Biochemist: A tyrosine near the C terminus marks this site on a magnesium transporter from Gammaproteobacteria. How does the 65-residue minibinder sit there?

Target sequence: MIYLIFTPEGFAEAQADILEDKAALWINNNLLSPEQLASLSAHDINVSFLPNLIDARDEKAIIAALEYVETQSPKEEILVEYP

Starting binder: NNNNEELETRYDLIVETQAGEEFVFELPPTADAAFERLHEIFAEWERALGAPVVAWIRMIRVPVQ

Predicted starting complex, target first:
């Protein structure tokens, strides 16, 4: 299970489920604080960063990010934030 | 990609109301078509329910027949 999240609000909405599912997380580079990243690492959550900062209102960018994550993890279910 | 690990992609739209109700809609099997269908569903949803929604798109791998 992979979560693709673009906004802090999306992370706040999904955080409990990410921890429960022991999911992998793909995010914009500056989305989370070092404290939040440390907390995720302590729960064995694998965090990856998108190669470009994605504007959550740019649907073409969202689709491109989803396709990129798919190529990186072709057998995983992906849950994408739609703000 | 039929010999492709024998999987195809399916998209689901997951919508949660502010009351915590969850609705799931099946979307077309490509990202572009899925997002296009999502816009149609949201337009209908707003007219019918009038409330803001929280939405996620779930991409699932399913076996090719």
């Amino acid at each position: 299970m992979i979560y693709l999240i673009f906004t802090p609000e999306g992370f706040a909405e999904a955080q409990a489920d990410i921890l429960e599912d022991k999911a992998a997380l793909w995010i914009n580079n500056n989305l989370l604080s070092p404290e939040q990243l440390a907390s995720l690492s302590a729960h064995d959550i694998n965090v990856s960063f998108l190669p470009n900062l994605i504007d959550a209102r740019d649907e073409k960018a969202i689709i491109a990010a989803l396709e990129y994550v798919e190529t990186q993890s072709p057998k995983e279910e992906i849950l994408v934030e739609y703000p | 990609n039929n010999n492709n690990e024998e999987l195809e992609t399916r998209y689901d739209l997951i919508v949660e109301t502010q009351a915590g109700e969850e609705f799931v809609f099946e979307l077309p099997p490509t990202a572009d078509a899925a997002f296009e269908r999502l816009h149609e569903i949201f337009a209908e949803w707003e007219r019918a329910l009038g409330a803001p929604v929280v939405a996620w798109i779930r991409m699932i791998r399913v076996p090719v027949q």

Structural biologist: The structures are predicted, and every outcome is computed from their interfaces, not measured. The binder's third strand pairs with the target backbone at Ile78, Val80 and that tyrosine, Tyr82. Its first helix lies against target Glu59, Ile62, Ile63 and Tyr82.

Biochemist: Would ordering serine in place of Phe35, phenylalanine in place of Leu38 and alanine in place of Arg58 give me a better binder?

Structural biologist: No, a worse one is predicted, with no reliable placement. In the parent sequence, helix residues Phe35 and Leu38 touch target Tyr82, and strand residue Arg58 forms a salt bridge with target Glu77. No substitution can be blamed individually.

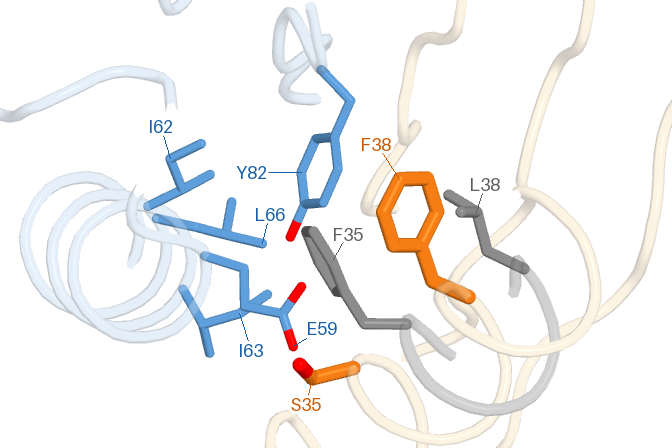
Serine in place of Phe35 and phenylalanine in place of Leu38 near target Ile62, Ile63 and Tyr82, with old side chains gray, new ones orange and target residues blue. Throughout, dashed lines are the polar contacts of just the one model drawn; the text goes by what most predictions agree on, which may be fewer bonds.

Biochemist: What would you expect asparagine in place of Phe35 and tyrosine in place of Ile57 to do to binding?

Structural biologist: Probably weaken it. Phe35 covers target Glu59, Ile62, Ile63 and Tyr82, whereas the small, polar asparagine reaches only Ile63. Tyr57 keeps the strand pairing, but the binder shifts. Lost nonpolar packing is a plausible cause.

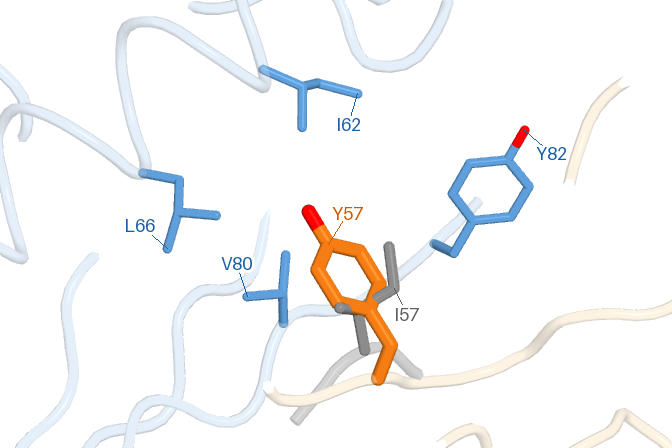
Tyrosine in place of Ile57, near target Val80 and Tyr82.

Biochemist: How does tyrosine in place of Arg58, with arginine in place of Met59, fare against the parent sequence?

Structural biologist: About equally in the predictions, so the parent stays. Tyr58 replaces the salt bridge to target Glu77 with a hydrogen bond. Arg59 gives up target Leu66 and forms a salt bridge with target Glu70, while binder Arg61 loses its own. Gains and losses may cancel.

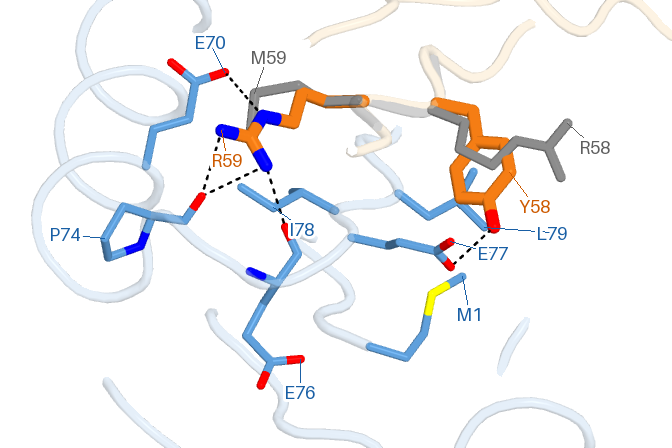
Tyrosine in place of Arg58 and arginine in place of Met59, near target Glu70, Glu77 and Leu79.

Biochemist: Does tyrosine in place of Arg61 compromise recognition of the target?

Structural biologist: No, predicted recognition improves, and this becomes the parent sequence. At this end of the third strand, arginine pairs with target Glu70 and bonds to the Pro74 backbone. Tyrosine hydrogen-bonds to Glu70 and lies against target Lys75 and Glu76, while binder Leu7 also reaches Lys75. The broader packing seems to outweigh the lost salt bridge.

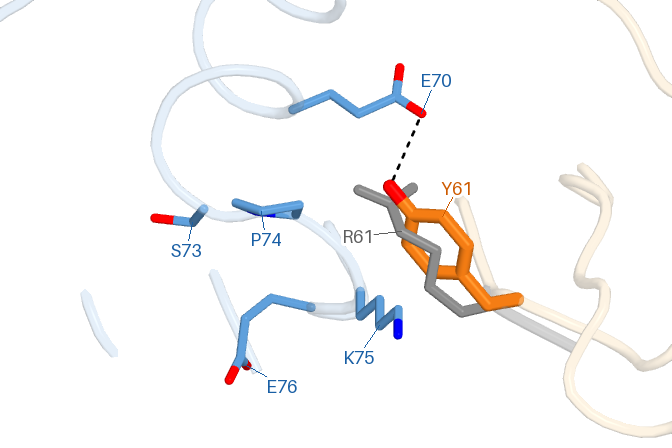
Tyrosine in place of Arg61, near target Glu70, Lys75 and Glu76.

Biochemist: Would you keep or drop a variant with glutamine in place of His39, lysine in place of Trp56 and valine in place of Ile60?

Structural biologist: Drop it; modelled binding suffers. Trp56 nestles among target Ile5, Gly10, Ala14, Leu79, Val80 and Glu81, while lysine touches only Leu79. Binder Ala55 also loses its backbone bond to target Tyr82. Gln39 still bonds to target Glu59 and Val60 still meets target Glu77, so the missing tryptophan is a suspect, though not isolated here.

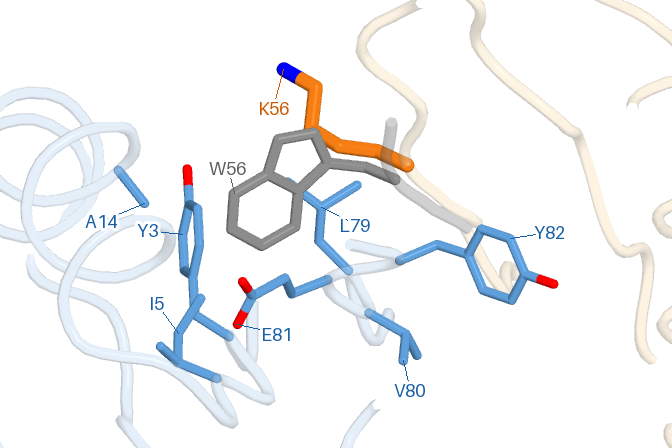
Lysine in place of Trp56, near target Ile5, Ala14 and Leu79.

Biochemist: Is binding stronger or weaker with lysine in place of Phe42?

Structural biologist: Neither; it is computed to be about equal, and the parent stays. Both side chains reach from the helix to target Tyr82, suggesting that lysine's hydrocarbon stem can stand in for the ring.

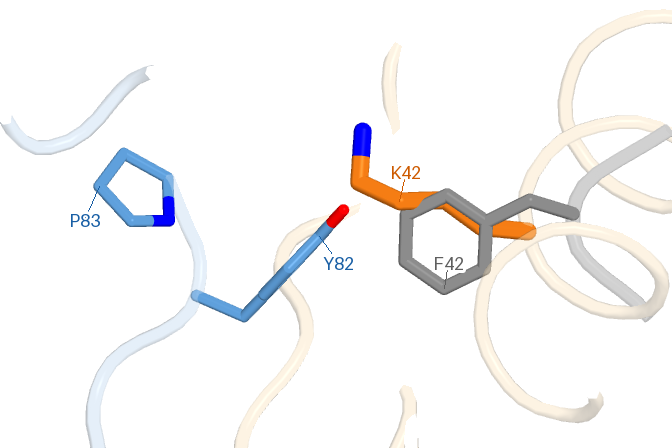
Lysine in place of Phe42, beside target Tyr82 and Pro83.

Biochemist: Would I get a better binder with asparagine in place of Phe35, glutamine in place of Trp56 and alanine in place of Tyr61?

Structural biologist: No, a far worse one is predicted. This removes the rings resting against target Ile62, Ile5 and Lys75, respectively, probably stripping packing from three areas at once. The variant's placement is too uncertain to describe new contacts.

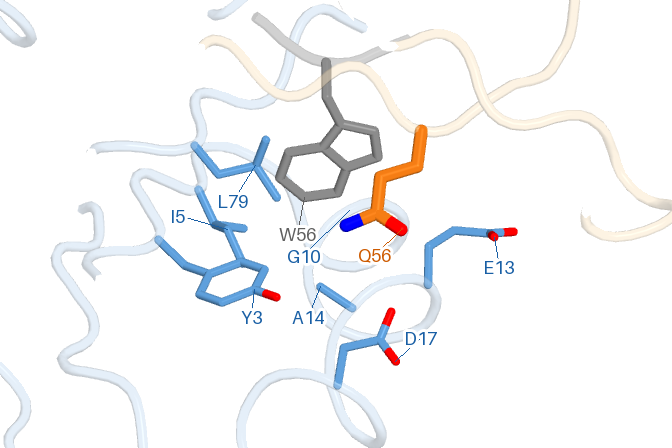
Glutamine in place of Trp56, overlaid on the parent's pose near target Ile5, Gly10, Ala14 and Leu79.

Biochemist: What should aspartate in place of Trp56 do to binding, if anything?

Structural biologist: It is expected to weaken it. Of tryptophan's target neighbours, aspartate retains only Leu79, and binder Val54 and Ala55 lose packing too. This isolates position 56: a short, charged side chain apparently cannot fill that largely nonpolar hollow.

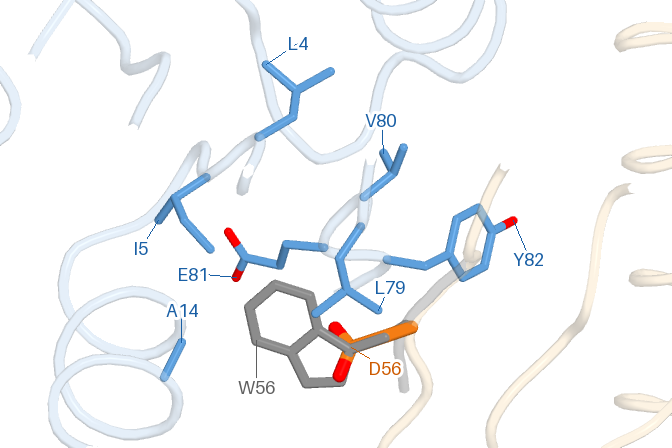
Aspartate in place of Trp56, near target Ile5, Ala14 and Leu79.

Biochemist: How does phenylalanine in place of Arg58 compare with the parent sequence?

Structural biologist: It fares about equally in the model and is not carried forward. In this parent, arginine touches just target Leu79. The ring adds target Met1, Glu77 and Ile78, so extra contact need not bring a benefit.

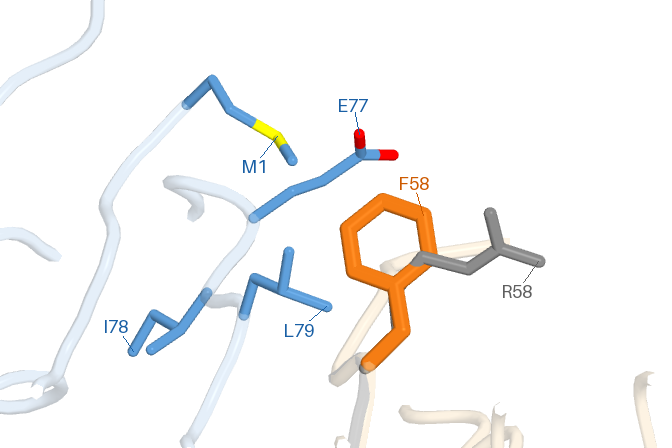
Phenylalanine in place of Arg58, near target Met1, Glu77, Ile78 and Leu79.

Biochemist: Is recognition compromised by phenylalanine in place of Tyr11, alanine in place of Leu38 and lysine in place of Phe42?

Structural biologist: No, it is predicted to improve, and all three enter the parent sequence. Position 11, on the first strand, still only grazes target Leu66, and positions 38 and 42 still meet target Tyr82. Binder Phe35 now reaches Leu66, and His39 trades target Glu59 for a backbone hydrogen bond to Tyr82. The helix may settle more snugly, but no single substitution earns the credit.

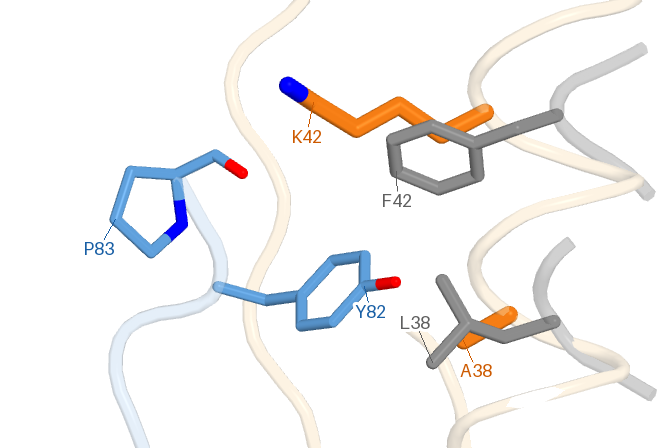
Alanine in place of Leu38 and lysine in place of Phe42, beside target Tyr82 and Pro83.

Biochemist: Would you keep proline in place of Phe35, or drop it?

Structural biologist: Drop it; predicted binding suffers. Proline still touches target Ile63 but loses the ring's packing against Glu59, Ile62, Leu66 and Tyr82, and binder His39 loses its bond to Tyr82. Proline probably leaves this patch underfilled and may also strain the helix.

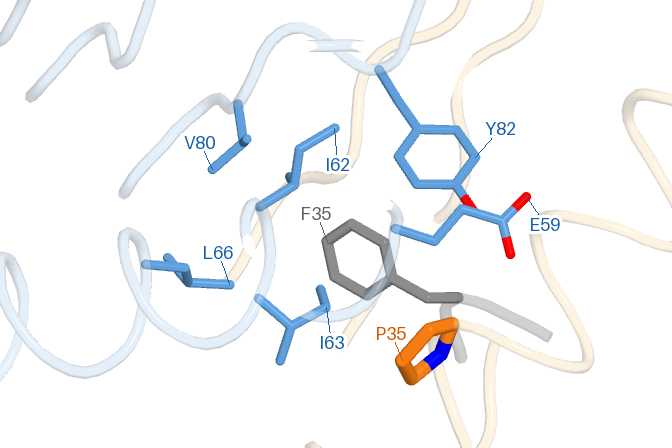
Proline in place of Phe35, near target Ile62, Ile63, Leu66 and Tyr82.

Biochemist: Stronger or weaker with tyrosine in place of Phe35, histidine in place of Trp56 and tryptophan in place of Met59?

Structural biologist: Weaker, by prediction. Tyr35 loses target Leu66 and the backbone bond to Tyr82, and His56 touches only target Leu79. Trp59 keeps methionine's contacts and adds target Glu67. The loss at 56 resembles the other replacements there, although the three effects cannot be separated.

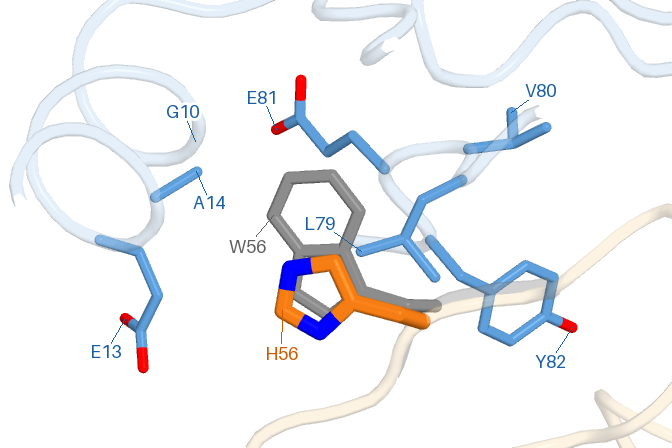
Histidine in place of Trp56, near target Gly10, Ala14 and Leu79.

Biochemist: Would ordering glutamate in place of Asp32 and lysine in place of Val54 give me a better binder?

Structural biologist: No, an equivalent one is expected, so the parent stays. Either acid at helix position 32 merely brushes the target. Lys54 rests against target Glu13 as valine does, without a salt bridge, and a new hydrogen bond from binder Trp56 to Glu13 brings no evident gain.

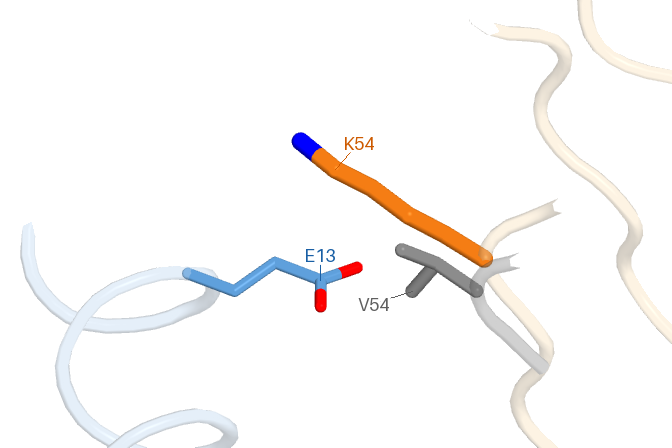
Lysine in place of Val54, beside target Glu13.

Biochemist: What would you expect from isoleucine in place of Ala38 and histidine in place of Tyr61?

Structural biologist: I would expect weaker binding. His61 keeps target Lys75 but loses Glu76 and the hydrogen bond to Glu70. Ile38 still meets target Tyr82, yet binder Phe35 loses target Leu66 and His39 loses its bond to Tyr82. Either the added bulk or the shorter ring could be responsible.

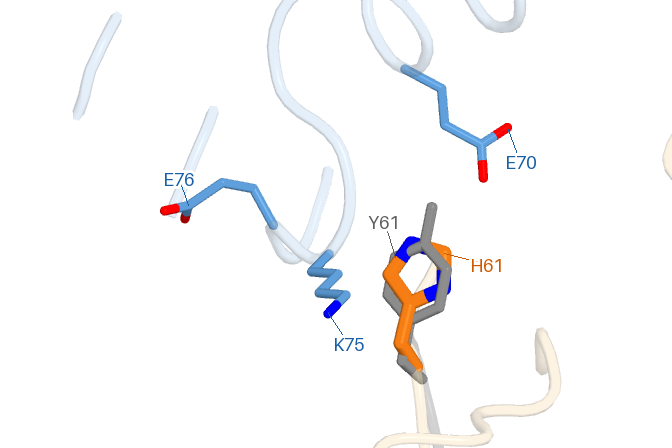
Histidine in place of Tyr61, near target Glu70, Lys75 and Glu76.

Biochemist: How does the variant with leucine in place of Ile57 and aspartate in place of Arg58 fare?

Structural biologist: About equally, as modelled, and neither is retained. Leu57 preserves the backbone bond while its packing moves from target Tyr82 to Val80. Asp58 still touches target Leu79 and brings a like charge near Glu77, suggesting that position 58 is tolerant.

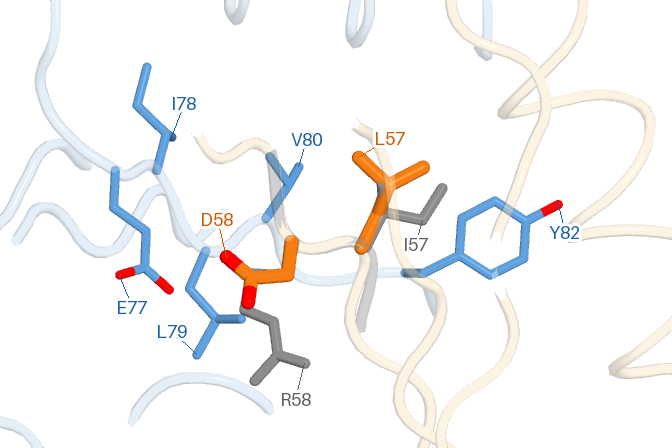
Leucine in place of Ile57 and aspartate in place of Arg58, near target Glu77, Leu79, Val80 and Tyr82.

Biochemist: Do phenylalanine in place of Glu5 and arginine in place of Ile60 compromise recognition?

Structural biologist: No, computed recognition improves, and both join the parent sequence. Loop position 5 has no lasting target contact either way, and Arg60 lies against target Glu77 as isoleucine does. The contacts don't explain the gain, though a less negative binder may suit this acidic surface.

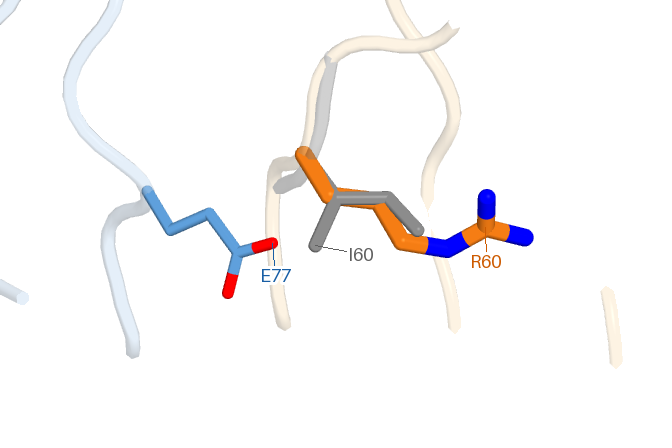
Arginine in place of Ile60, beside target Glu77.

Biochemist: Keep or drop arginine in place of Met59?

Structural biologist: Drop it; binding is predicted to suffer. Arginine keeps the strand pairing and gains a salt bridge to target Glu70, but loses methionine's packing against target Ile78. A neutral side chain may fit better here. Arginine is tolerated alongside Tyr58 in the earlier variant, so its cost seems to depend on its neighbours.

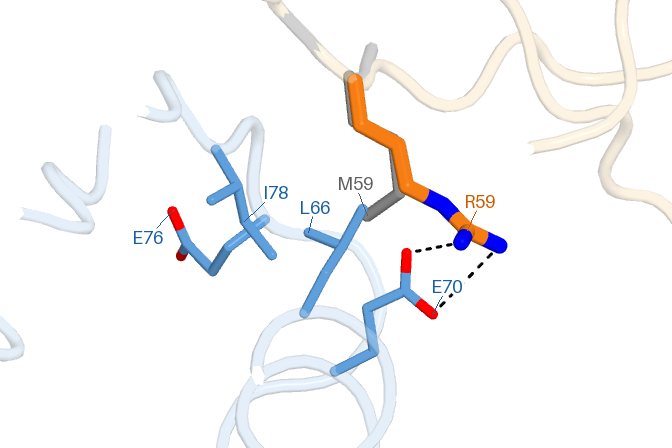
Arginine in place of Met59, near target Leu66, Glu70 and Ile78.

Biochemist: Which design comes out best, and what does this target want?

Structural biologist: The best is this sequence: NNNNFELETRFDLIVETQAGEEFVFELPPTADAAFERAHEIKAEWERALGAPVVAWIRMRYVPVQ

It carries Phe5, Phe11, Ala38, Lys42, Arg60 and Tyr61, and is predicted to bind far better than the start, with a confidently modelled interface.

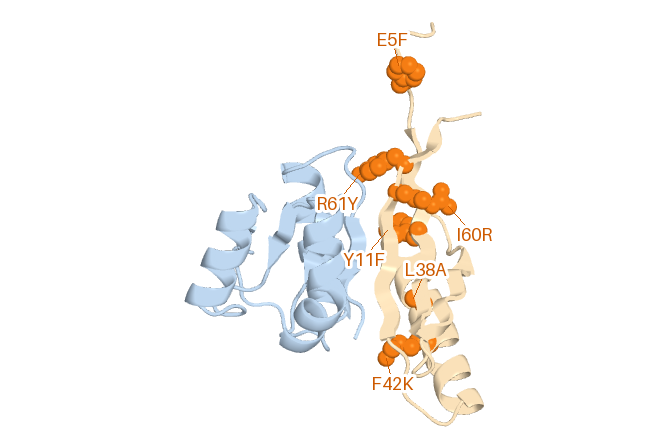
The whole final complex, with the target pale blue, the binder pale orange and side chains that differ from the start as orange spheres.

Structural biologist: The predictions favor a binder strand paired with target Ile78, Val80 and Tyr82, supported by three aromatic side chains. Phe35 covers the nonpolar patch around target Ile62 and Leu66, Trp56 fills the hollow by target Ile5 and Ala14, and Tyr61 combines packing with a hydrogen bond to target Glu70. Methionine suits binder position 59. Phe11, Ala38 and Lys42 are favored as a group, and Phe5 and Arg60 as a pair, while positions 32, 54 and 58 appear tolerant. The predictions argue against shrinking or adding polarity to the side chains at 35 and 56, and against trading packing for a salt bridge at 59 or 61.